The target is a ribosome hibernation-promoting factor (HPF/YfiA family) from Phenylobacterium.

Target sequence: MQVRVTGKQVDVGAAFRERAADELSACVGKHFERGGRADVVLGREGHAFKVDCEVTLTSGQQLTSHGTGEDAHQALDAAVTRMEQQVRRLTERLKDHHPQALAKQREHAARFVAQPTD

Starting minibinder: SEEERDLFFYALGLTLKELYDAGNTKLFYRTVRKIGNDPSLKKDILTIAEIMRAKAKKEGEKSLEEFLTSFLKNFDEIVAVNQ

Modelled complex:
Amino acid sequence: MQVRVTGKQVDVGAAFRERAADELSACVGKHFERGGRADVVLGREGHAFKVDCEVTLTSGQQLTSHGTGEDAHQALDAAVTRMEQQVRRLTERLKDHHPQALAKQREHAARFVAQPTD
Amino acid sequence: SEEERDLFFYALGLTLKELYDAGNTKLFYRTVRKIGNDPSLKKDILTIAEIMRAKAKKEGEKSLEEFLTSFLKNFDEIVAVNQ
């Protein structure tokens, strides 16, 4: 997965860059083997560090997370934990459904398929 | 609603699998192209298909998992084919 790391008035060290790439790739790839692209911004928020993550899956679906901490790595840990929650919530959107609701949507899908191209 | 929209794309994915399994290539390819030529539909079907594939893999539904793997891999090529 391609991971771009940018610093906002903060130097981004090689260790932070490597961790961000590895952890976001693992987080996303655990559920979405095709992966995606991530943009990570490391900055400051008062005395603390902040990390903002945006993941774009290959489908075009976007997920965002934010984290803060006393150092850059703690902020990254918080942002990655929240990203994992976003990925999990996305995978759980189809966990349970009523048979009647599915049957209704199967009828809509059949009509969609039967319609000629516009 | 967002839940109904998600469920529609889930149902559409299942319908596409049935067309594929039945050998109804005309309706299968026509439907995929119709989806792919609408950026909103494309985003939603691909997102839902990835979720469906992950669920099928976890639940041991190999036929569905294999279909969705191929569908996701080949989607853009299918859309690019004219006629």
């Amino acid at each position: 997965m391609q991971v771009r790391v940018t610093g906002k008035q903060v130097d981004v060290g090689a260790a932070f860059r490597e961790r961000a790439a590895d952890e976001l790739s693992a987080c996303v790839g655990k559920h979405f083997e095709r992966g995606g692209r991530a943009d990570v911004v490391l900055g400051r928020e008062g005395h603390a560090f902040k990390v903002d993550c945006e993941v774009t899956l290959t489908s075009g679906q976007q997920l965002t997370s934010h984290g803060t901490g006393e150092d850059a790595h703690q902020a990254l840990d918080a942002a990655v934990t929240r990203m994992e929650q976003q990925v999990r919530r996305l995978t759980e959107r189809l966990k349970d459904h009523h048979p009647q609701a599915l049957a209704k949507q199967r009828e809509h899908a059949a009509r969609f398929v039967a319609q000629p191209t516009d | 609603s967002e839940e109904e929209r998600d469920l529609f794309f889930y149902a559409l994915g299942l319908t596409l699998k049935e067309l594929y399994d039945a050998g109804n290539t005309k309706l299968f390819y026509r439907t995929v192209r119709k989806i792919g030529n609408d950026p909103s539909l494309k985003k939603d079907i691909l997102t839902i298909a990835e979720i469906m594939r992950a669920k099928a893999k976890k639940e041991g539904e190999k036929s569905l998992e294999e279909f969705l793997t191929s569908f996701l891999k080949n989607f853009d090529e299918i859309v690019a084919v004219n006629q």

All structures and binding effects here are computed predictions, with no experimental measurement behind them.

## Mutant 1

Q: Binder Leu12 lies against target Ala109 and Phe112. Binder Glu50 touches target Phe32, salt-bridges Arg34 and hydrogen-bonds to Thr58. What does Leu12Tyr + Glu50Phe do?

A: It is predicted to bind much worse than the starting design. Tyr12 keeps the same partners, while Phe50 meets target Phe32 and Ser59 but cannot make the polar links. Binder Leu46 and Thr47 also lose Ser59. The missing polar contacts may explain the drop, though either edit could contribute.

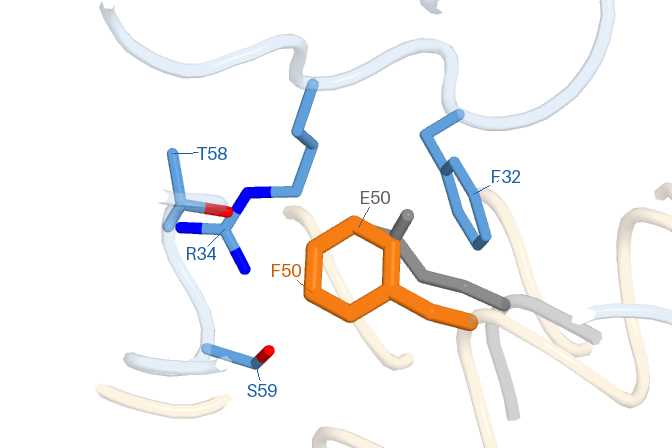
Glu50Phe beside target Phe32, Arg34, Thr58 and Ser59, with the old side chain gray, the new one orange and target residues blue. Throughout, dashed lines are the polar contacts of just the one model drawn; the text counts only contacts that most of the models share.

## Mutant 2

Q: Leu14, in the binder's first helix, only grazes target Arg106. How does Leu14Trp fare?

A: Predicted binding is much worse, and the complex cannot be modelled reliably. The large indole may not fit here.

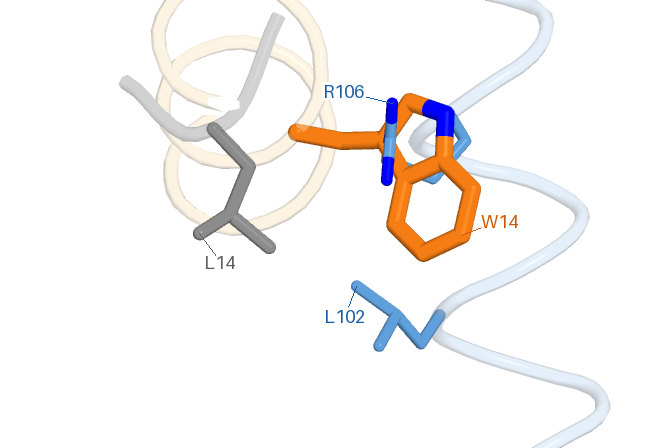
Leu14Trp overlaid on the earlier pose, near target Leu102 and Arg106.

## Mutant 3

Q: Binder Thr15 brushes target Arg106, Ala109 and Val113. Binder Leu19 rests on Val113, and Met52 skims target Leu94. What follows from Thr15Ile + Leu19Phe + Met52Phe?

A: The mutant is predicted to bind far worse, with no dependable placement on the target. Added bulk might disturb the interface or the fold, but no single edit can be blamed.

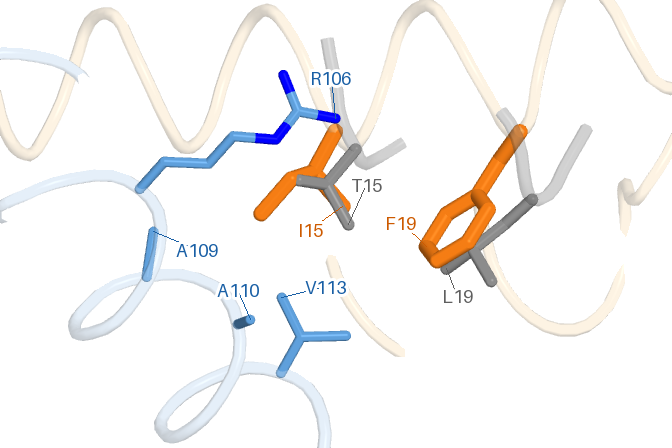
Thr15Ile and Leu19Phe with target Arg106, Ala109, Ala110 and Val113.

## Mutant 4

Q: Binder Phe8 covers target His108, Ala109 and Phe112. Binder Arg30 hydrogen-bonds to the target backbone at Val113, Ala114 and Gln115, and Ile48 touches target Leu94. What about Phe8His + Arg30Phe + Ile48Met?

A: Much worse binding is predicted, and the pose is uncertain. Phenylalanine cannot donate arginine's hydrogen bonds and histidine offers less nonpolar surface, so either may play a part.

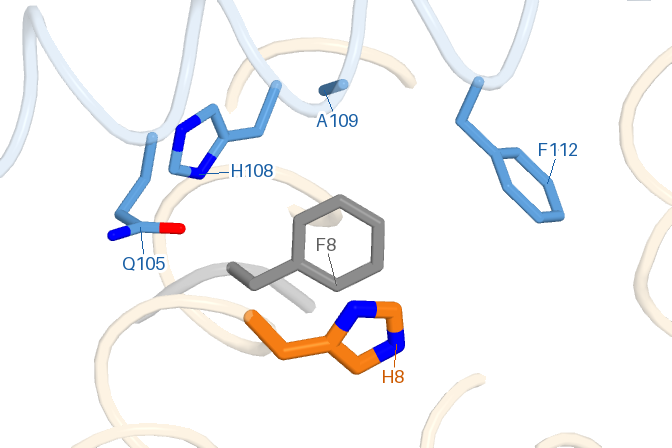
Phe8His overlaid on the earlier pose, with target Gln105, His108, Ala109 and Phe112.

## Mutant 5

Q: Binder Leu7 nestles among target His97, Ala101, Leu102 and Gln105. Binder Thr47 hydrogen-bonds to target Ser59 and touches Gln61. How does Leu7Ala + Thr47Ser compare?

A: It is predicted to bind worse. Ala7 hardly reaches His97 and Gln105, and Ser47 only brushes Ser59. Binder Glu50 shifts toward target Glu33, losing its salt bridge with Arg34. The shorter side chains probably leave gaps.

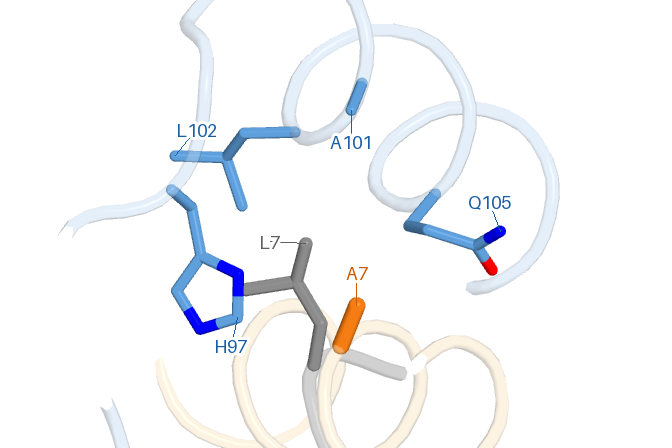
Leu7Ala with target His97, Ala101, Leu102 and Gln105.

## Mutant 6

Q: Binder Phe8 sits on target His108, Ala109 and Phe112. In the binder's third helix, Ile51 contacts target Phe32, Leu90, Thr91 and Leu94, and Ala54 grazes His31. What does Phe8Tyr + Ile51Leu + Ala54Ile bring?

A: Predicted to bind better, this mutant becomes the current lead. Tyr8 keeps His108 and Ala109, Leu51 meets Leu90, Arg93 and Leu94, and Ile54 reaches His31 and Thr91. Binder Lys55 gains a salt bridge with target Asp96, while Glu50 and Lys57 lose theirs. Ile54 may fill spare room, but its effect is not isolated.

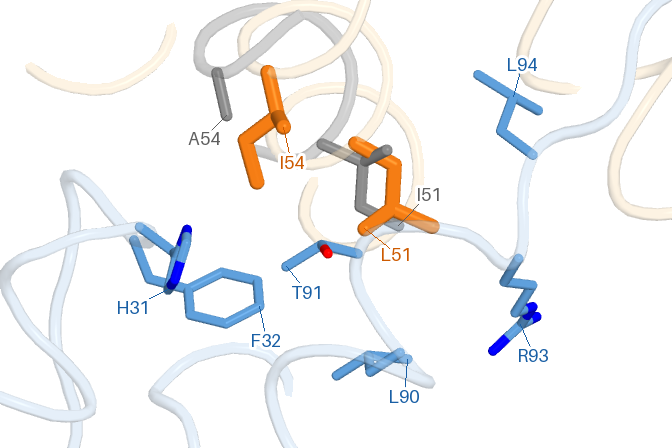
Ile51Leu and Ala54Ile with target His31, Phe32, Leu90, Thr91, Arg93 and Leu94.

## Mutant 7

Q: Lys73, in the binder's fourth helix, salt-bridges target Glu33. What happens with Lys73Glu?

A: The edit is predicted to bind better and joins the current lead. Glu73 has no lasting target contact, but salt bridges return between binder Lys57 and target Glu33, and between binder Glu50 and target Arg34. Lys73 may have been competing with a more useful arrangement of charges.

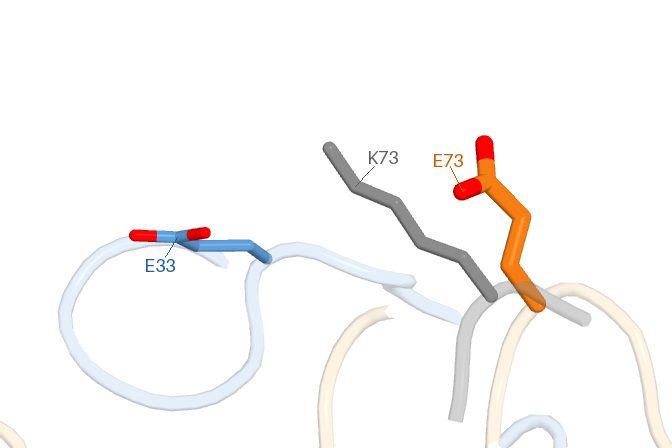
Lys73Glu with target Glu33.

## Mutant 8

Q: Binder Leu72 leans on target Arg34. Does Leu72Ile matter?

A: Yes, it is predicted to bind worse. Ile72 scarcely touches Arg34, probably because branching nearer the backbone puts its bulk in the wrong place.

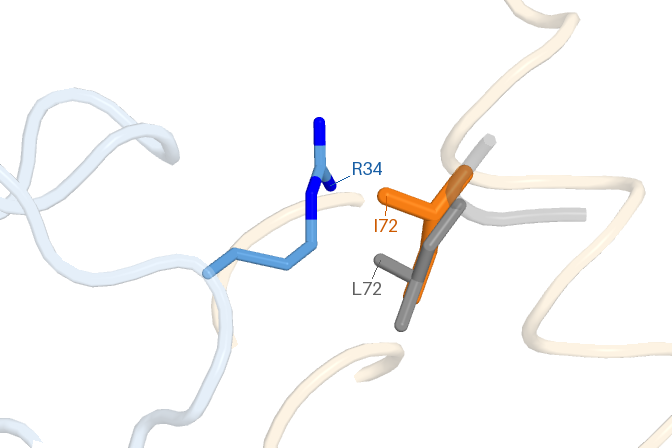
Leu72Ile with target Arg34.

## Mutant 9

Q: Binder Leu12 touches target Ala109 and Phe112. Binder Lys34 lies along Phe112 and hydrogen-bonds to the target backbone there and at Gln115. What comes of Leu12Asn + Lys34Gln?

A: Binding is predicted to be far worse, and no trustworthy pose emerges. Asparagine brings polarity to a nonpolar patch, and glutamine lacks lysine's reach and charge. Either could loosen the hold on Phe112.

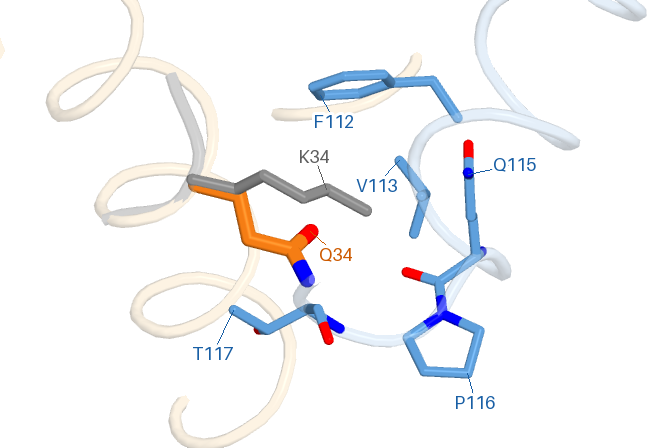
Lys34Gln overlaid on the earlier pose, with target Phe112 through Thr117, including Val113 and Gln115.

## Mutant 10

Q: Binder Leu14 skims target Arg106, and binder Thr31 abuts target Phe112. How does Leu14Tyr + Thr31Tyr do?

A: It is predicted to bind much worse, with its placement unresolved. This echoes Leu14Trp, suggesting that large rings suit position 14 poorly, although Tyr31 could also crowd Phe112.

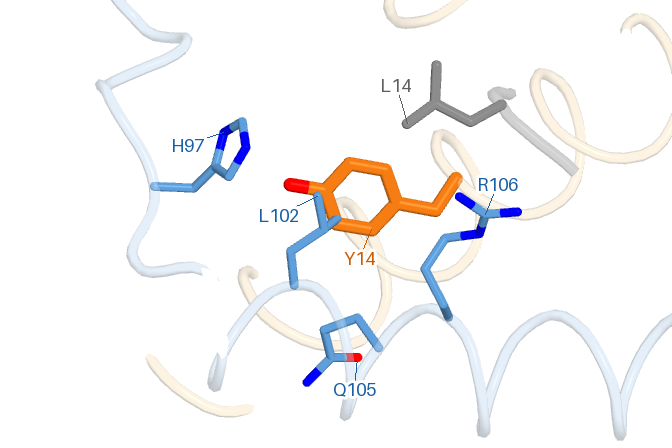
Leu14Tyr overlaid on the earlier pose, with target His97, Leu102, Gln105 and Arg106.

## Mutant 11

Q: Binder Ala11 faces target Gln105 and Arg106, and binder Leu12 meets target Ala109 and Phe112. What is the effect of Ala11Tyr + Leu12Ile?

A: The prediction is for worse binding than the current lead. Ile12 keeps its partners and Tyr11 adds target Leu102. However, binder Tyr10 loses target Leu94 and Leu102, and binder Thr15 loses a hydrogen bond to Arg106. The new ring may displace its neighbours.

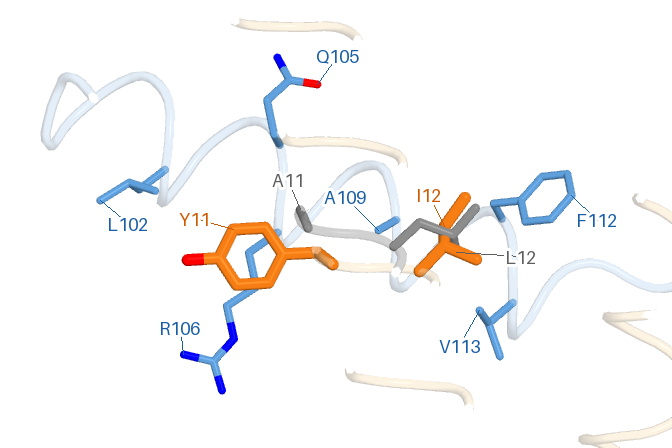
Ala11Tyr and Leu12Ile with target Leu102, Gln105, Arg106, Ala109, Phe112 and Val113.

## Mutant 12

Q: Binder Asp6 salt-bridges target Arg93, and binder Leu46 touches target Ser59. What does Asp6Glu + Leu46Lys do?

A: This pair is predicted to bind much worse. Glu6 keeps the salt bridge and reaches target Leu94, which binder Tyr10 loses, while Lys46 still touches Ser59. These modest shifts do not explain so large a drop.

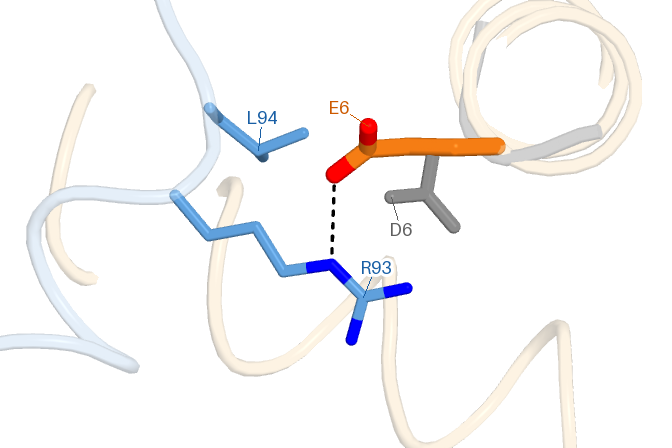
Asp6Glu with target Arg93 and Leu94.

## Mutant 13

Q: Binder Ile45 and Ala56, both in the third helix, make no persistent target contact. How does Ile45Phe + Ala56Ser compare?

A: It is predicted to bind better, and both edits enter the current lead. Neither new residue settles against the target, but binder Thr47 gains a hydrogen bond to target Gln61. The helix may shift subtly, though the contacts leave the cause open.

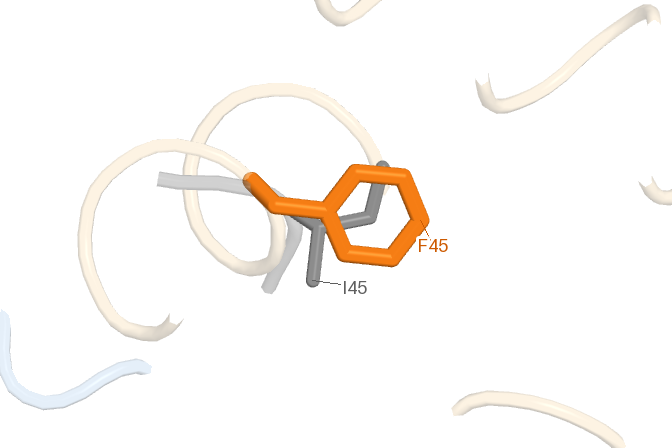
Ile45Phe, with no target residue close enough to draw.

## Mutant 14

Q: Binder Arg30 hydrogen-bonds to the target backbone from Val113 to Gln115, and binder Leu51 now touches target Phe32 and Leu94. What about Arg30Tyr + Leu51Phe?

A: Far worse binding is predicted. Tyr30 moves to target Pro116 and Thr117, hydrogen-bonding to the latter, and Phe51 adds target Leu90 and Thr91. Binder Leu19 loses target Val113. As in mutant 4, removing Arg30's backbone bonds is a plausible cause, but Phe51 may also be too bulky.

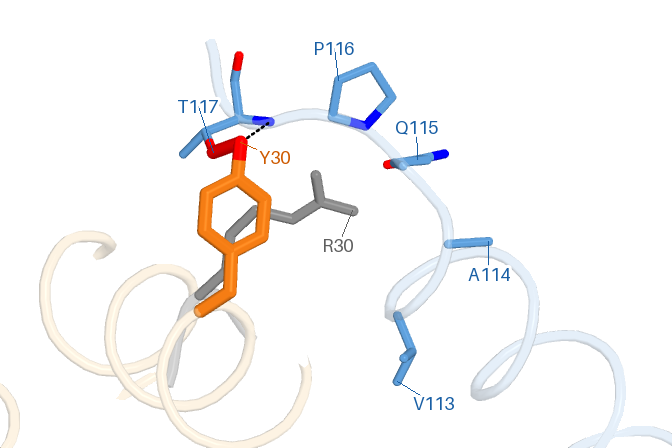
Arg30Tyr with target Val113, Ala114, Gln115, Pro116 and Thr117.

## Mutant 15

Q: Binder Tyr8 rests on target His108 and Ala109. What does the reversal Tyr8Phe do?

A: It is predicted to bind worse, even though Phe8 keeps both partners and regains target Phe112. Tyrosine is thus favored here. Its hydroxyl may suit the polar surroundings, but no hydrogen bond appears to confirm that.

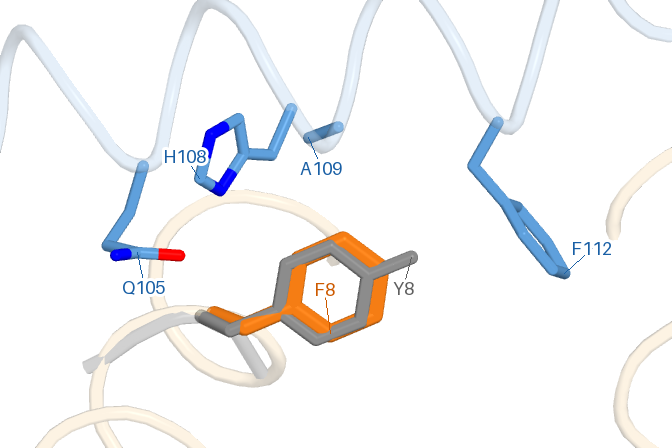
Tyr8Phe with target Gln105, His108, Ala109 and Phe112.

## Mutant 16

Q: Binder Leu7 contacts target His97, Ala101, Leu102 and Gln105. Binder Glu50 touches target Phe32 and pairs with Arg34. How does Leu7Tyr + Glu50Asp fare?

A: The mutant is predicted to bind worse. Tyr7 hydrogen-bonds to the target backbone at Asp96 and His98 but gives up Leu102. Asp50 keeps both partners, while binder Leu72 loses its backbone hydrogen bond to Arg34. Leu7Ala also lost Leu102, hinting that this nonpolar contact matters, though neither edit was tested alone.

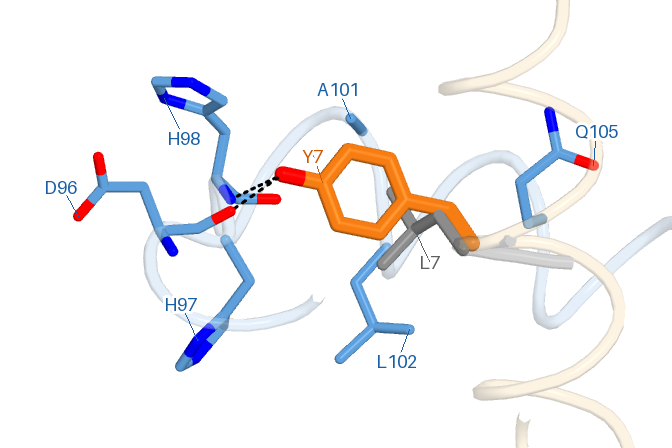
Leu7Tyr with target Asp96, His97, His98, Ala101, Leu102 and Gln105.

## Mutant 17

Q: Binder Glu2 salt-bridges target Arg93, and binder Leu51 contacts target Phe32 and Leu94. What results from Glu2Arg + Leu51Val?

A: Better binding is predicted, so both edits are kept. Arg2 lies against Arg93 despite their like charges, and Val51 touches target Leu90, Thr91 and Leu94. Binder Thr47 gains Leu90 and Ile48 gains Leu94. The smaller valine may let the helix seat more snugly, but the credit cannot be divided.

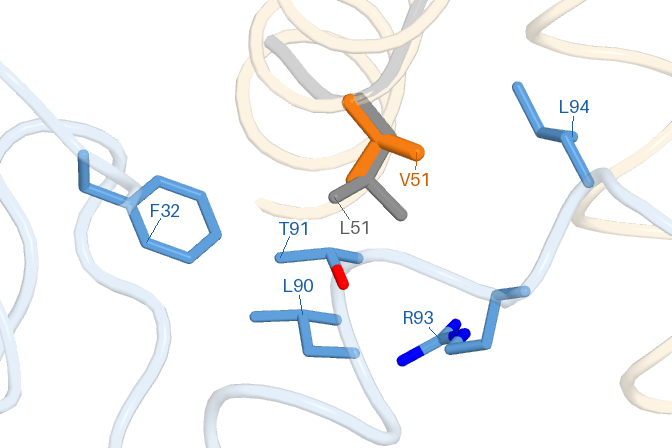
Leu51Val with target Phe32, Leu90, Thr91, Arg93 and Leu94.

## What the target wants

Mutant 17 is the best design overall and is predicted to bind far better than the start. It carries Glu2Arg + Phe8Tyr + Ile45Phe + Ile51Val + Ala54Ile + Ala56Ser + Lys73Glu.

Final sequence: SREERDLYFYALGLTLKELYDAGNTKLFYRTVRKIGNDPSLKKDFLTIAEVMRIKSKKEGEKSLEEFLTSFLENFDEIVAVNQ

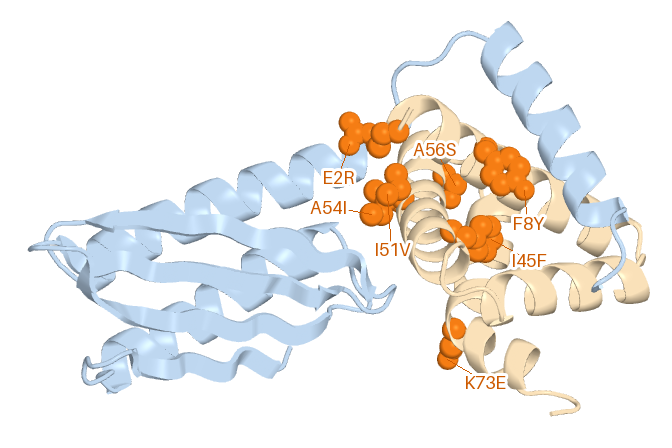
The final complex, with the target pale blue, the binder pale orange and side chains that differ from the start as orange spheres.

Along the target helix from Ala101 to Val113, the predictions favor binder Leu7, Tyr8, a small residue at 11 and leucine at 12. Binder Thr31, Ile35 and Leu41 help surround target Phe112, while the long, positive side chains of Arg30 and Lys34 hold the nearby target backbone.

Against target Leu90, Thr91 and Leu94, they favor an aliphatic residue at binder position 51, with Ile54 alongside on target His31 and Phe32. The favored charge pairs are binder Asp6 with target Arg93, Glu50 with target Arg34 and Lys57 with target Glu33. Leucine is preferred to isoleucine at binder position 72, and glutamate to lysine at 73.

The predictions argue against large rings at binder position 14. Less firmly, since those edits came in combination, they discourage rings at 11, 30, 31 and 50, and shortening Leu7 or Thr47. Extra contacts are no guarantee of better predicted binding, especially when they displace existing ones.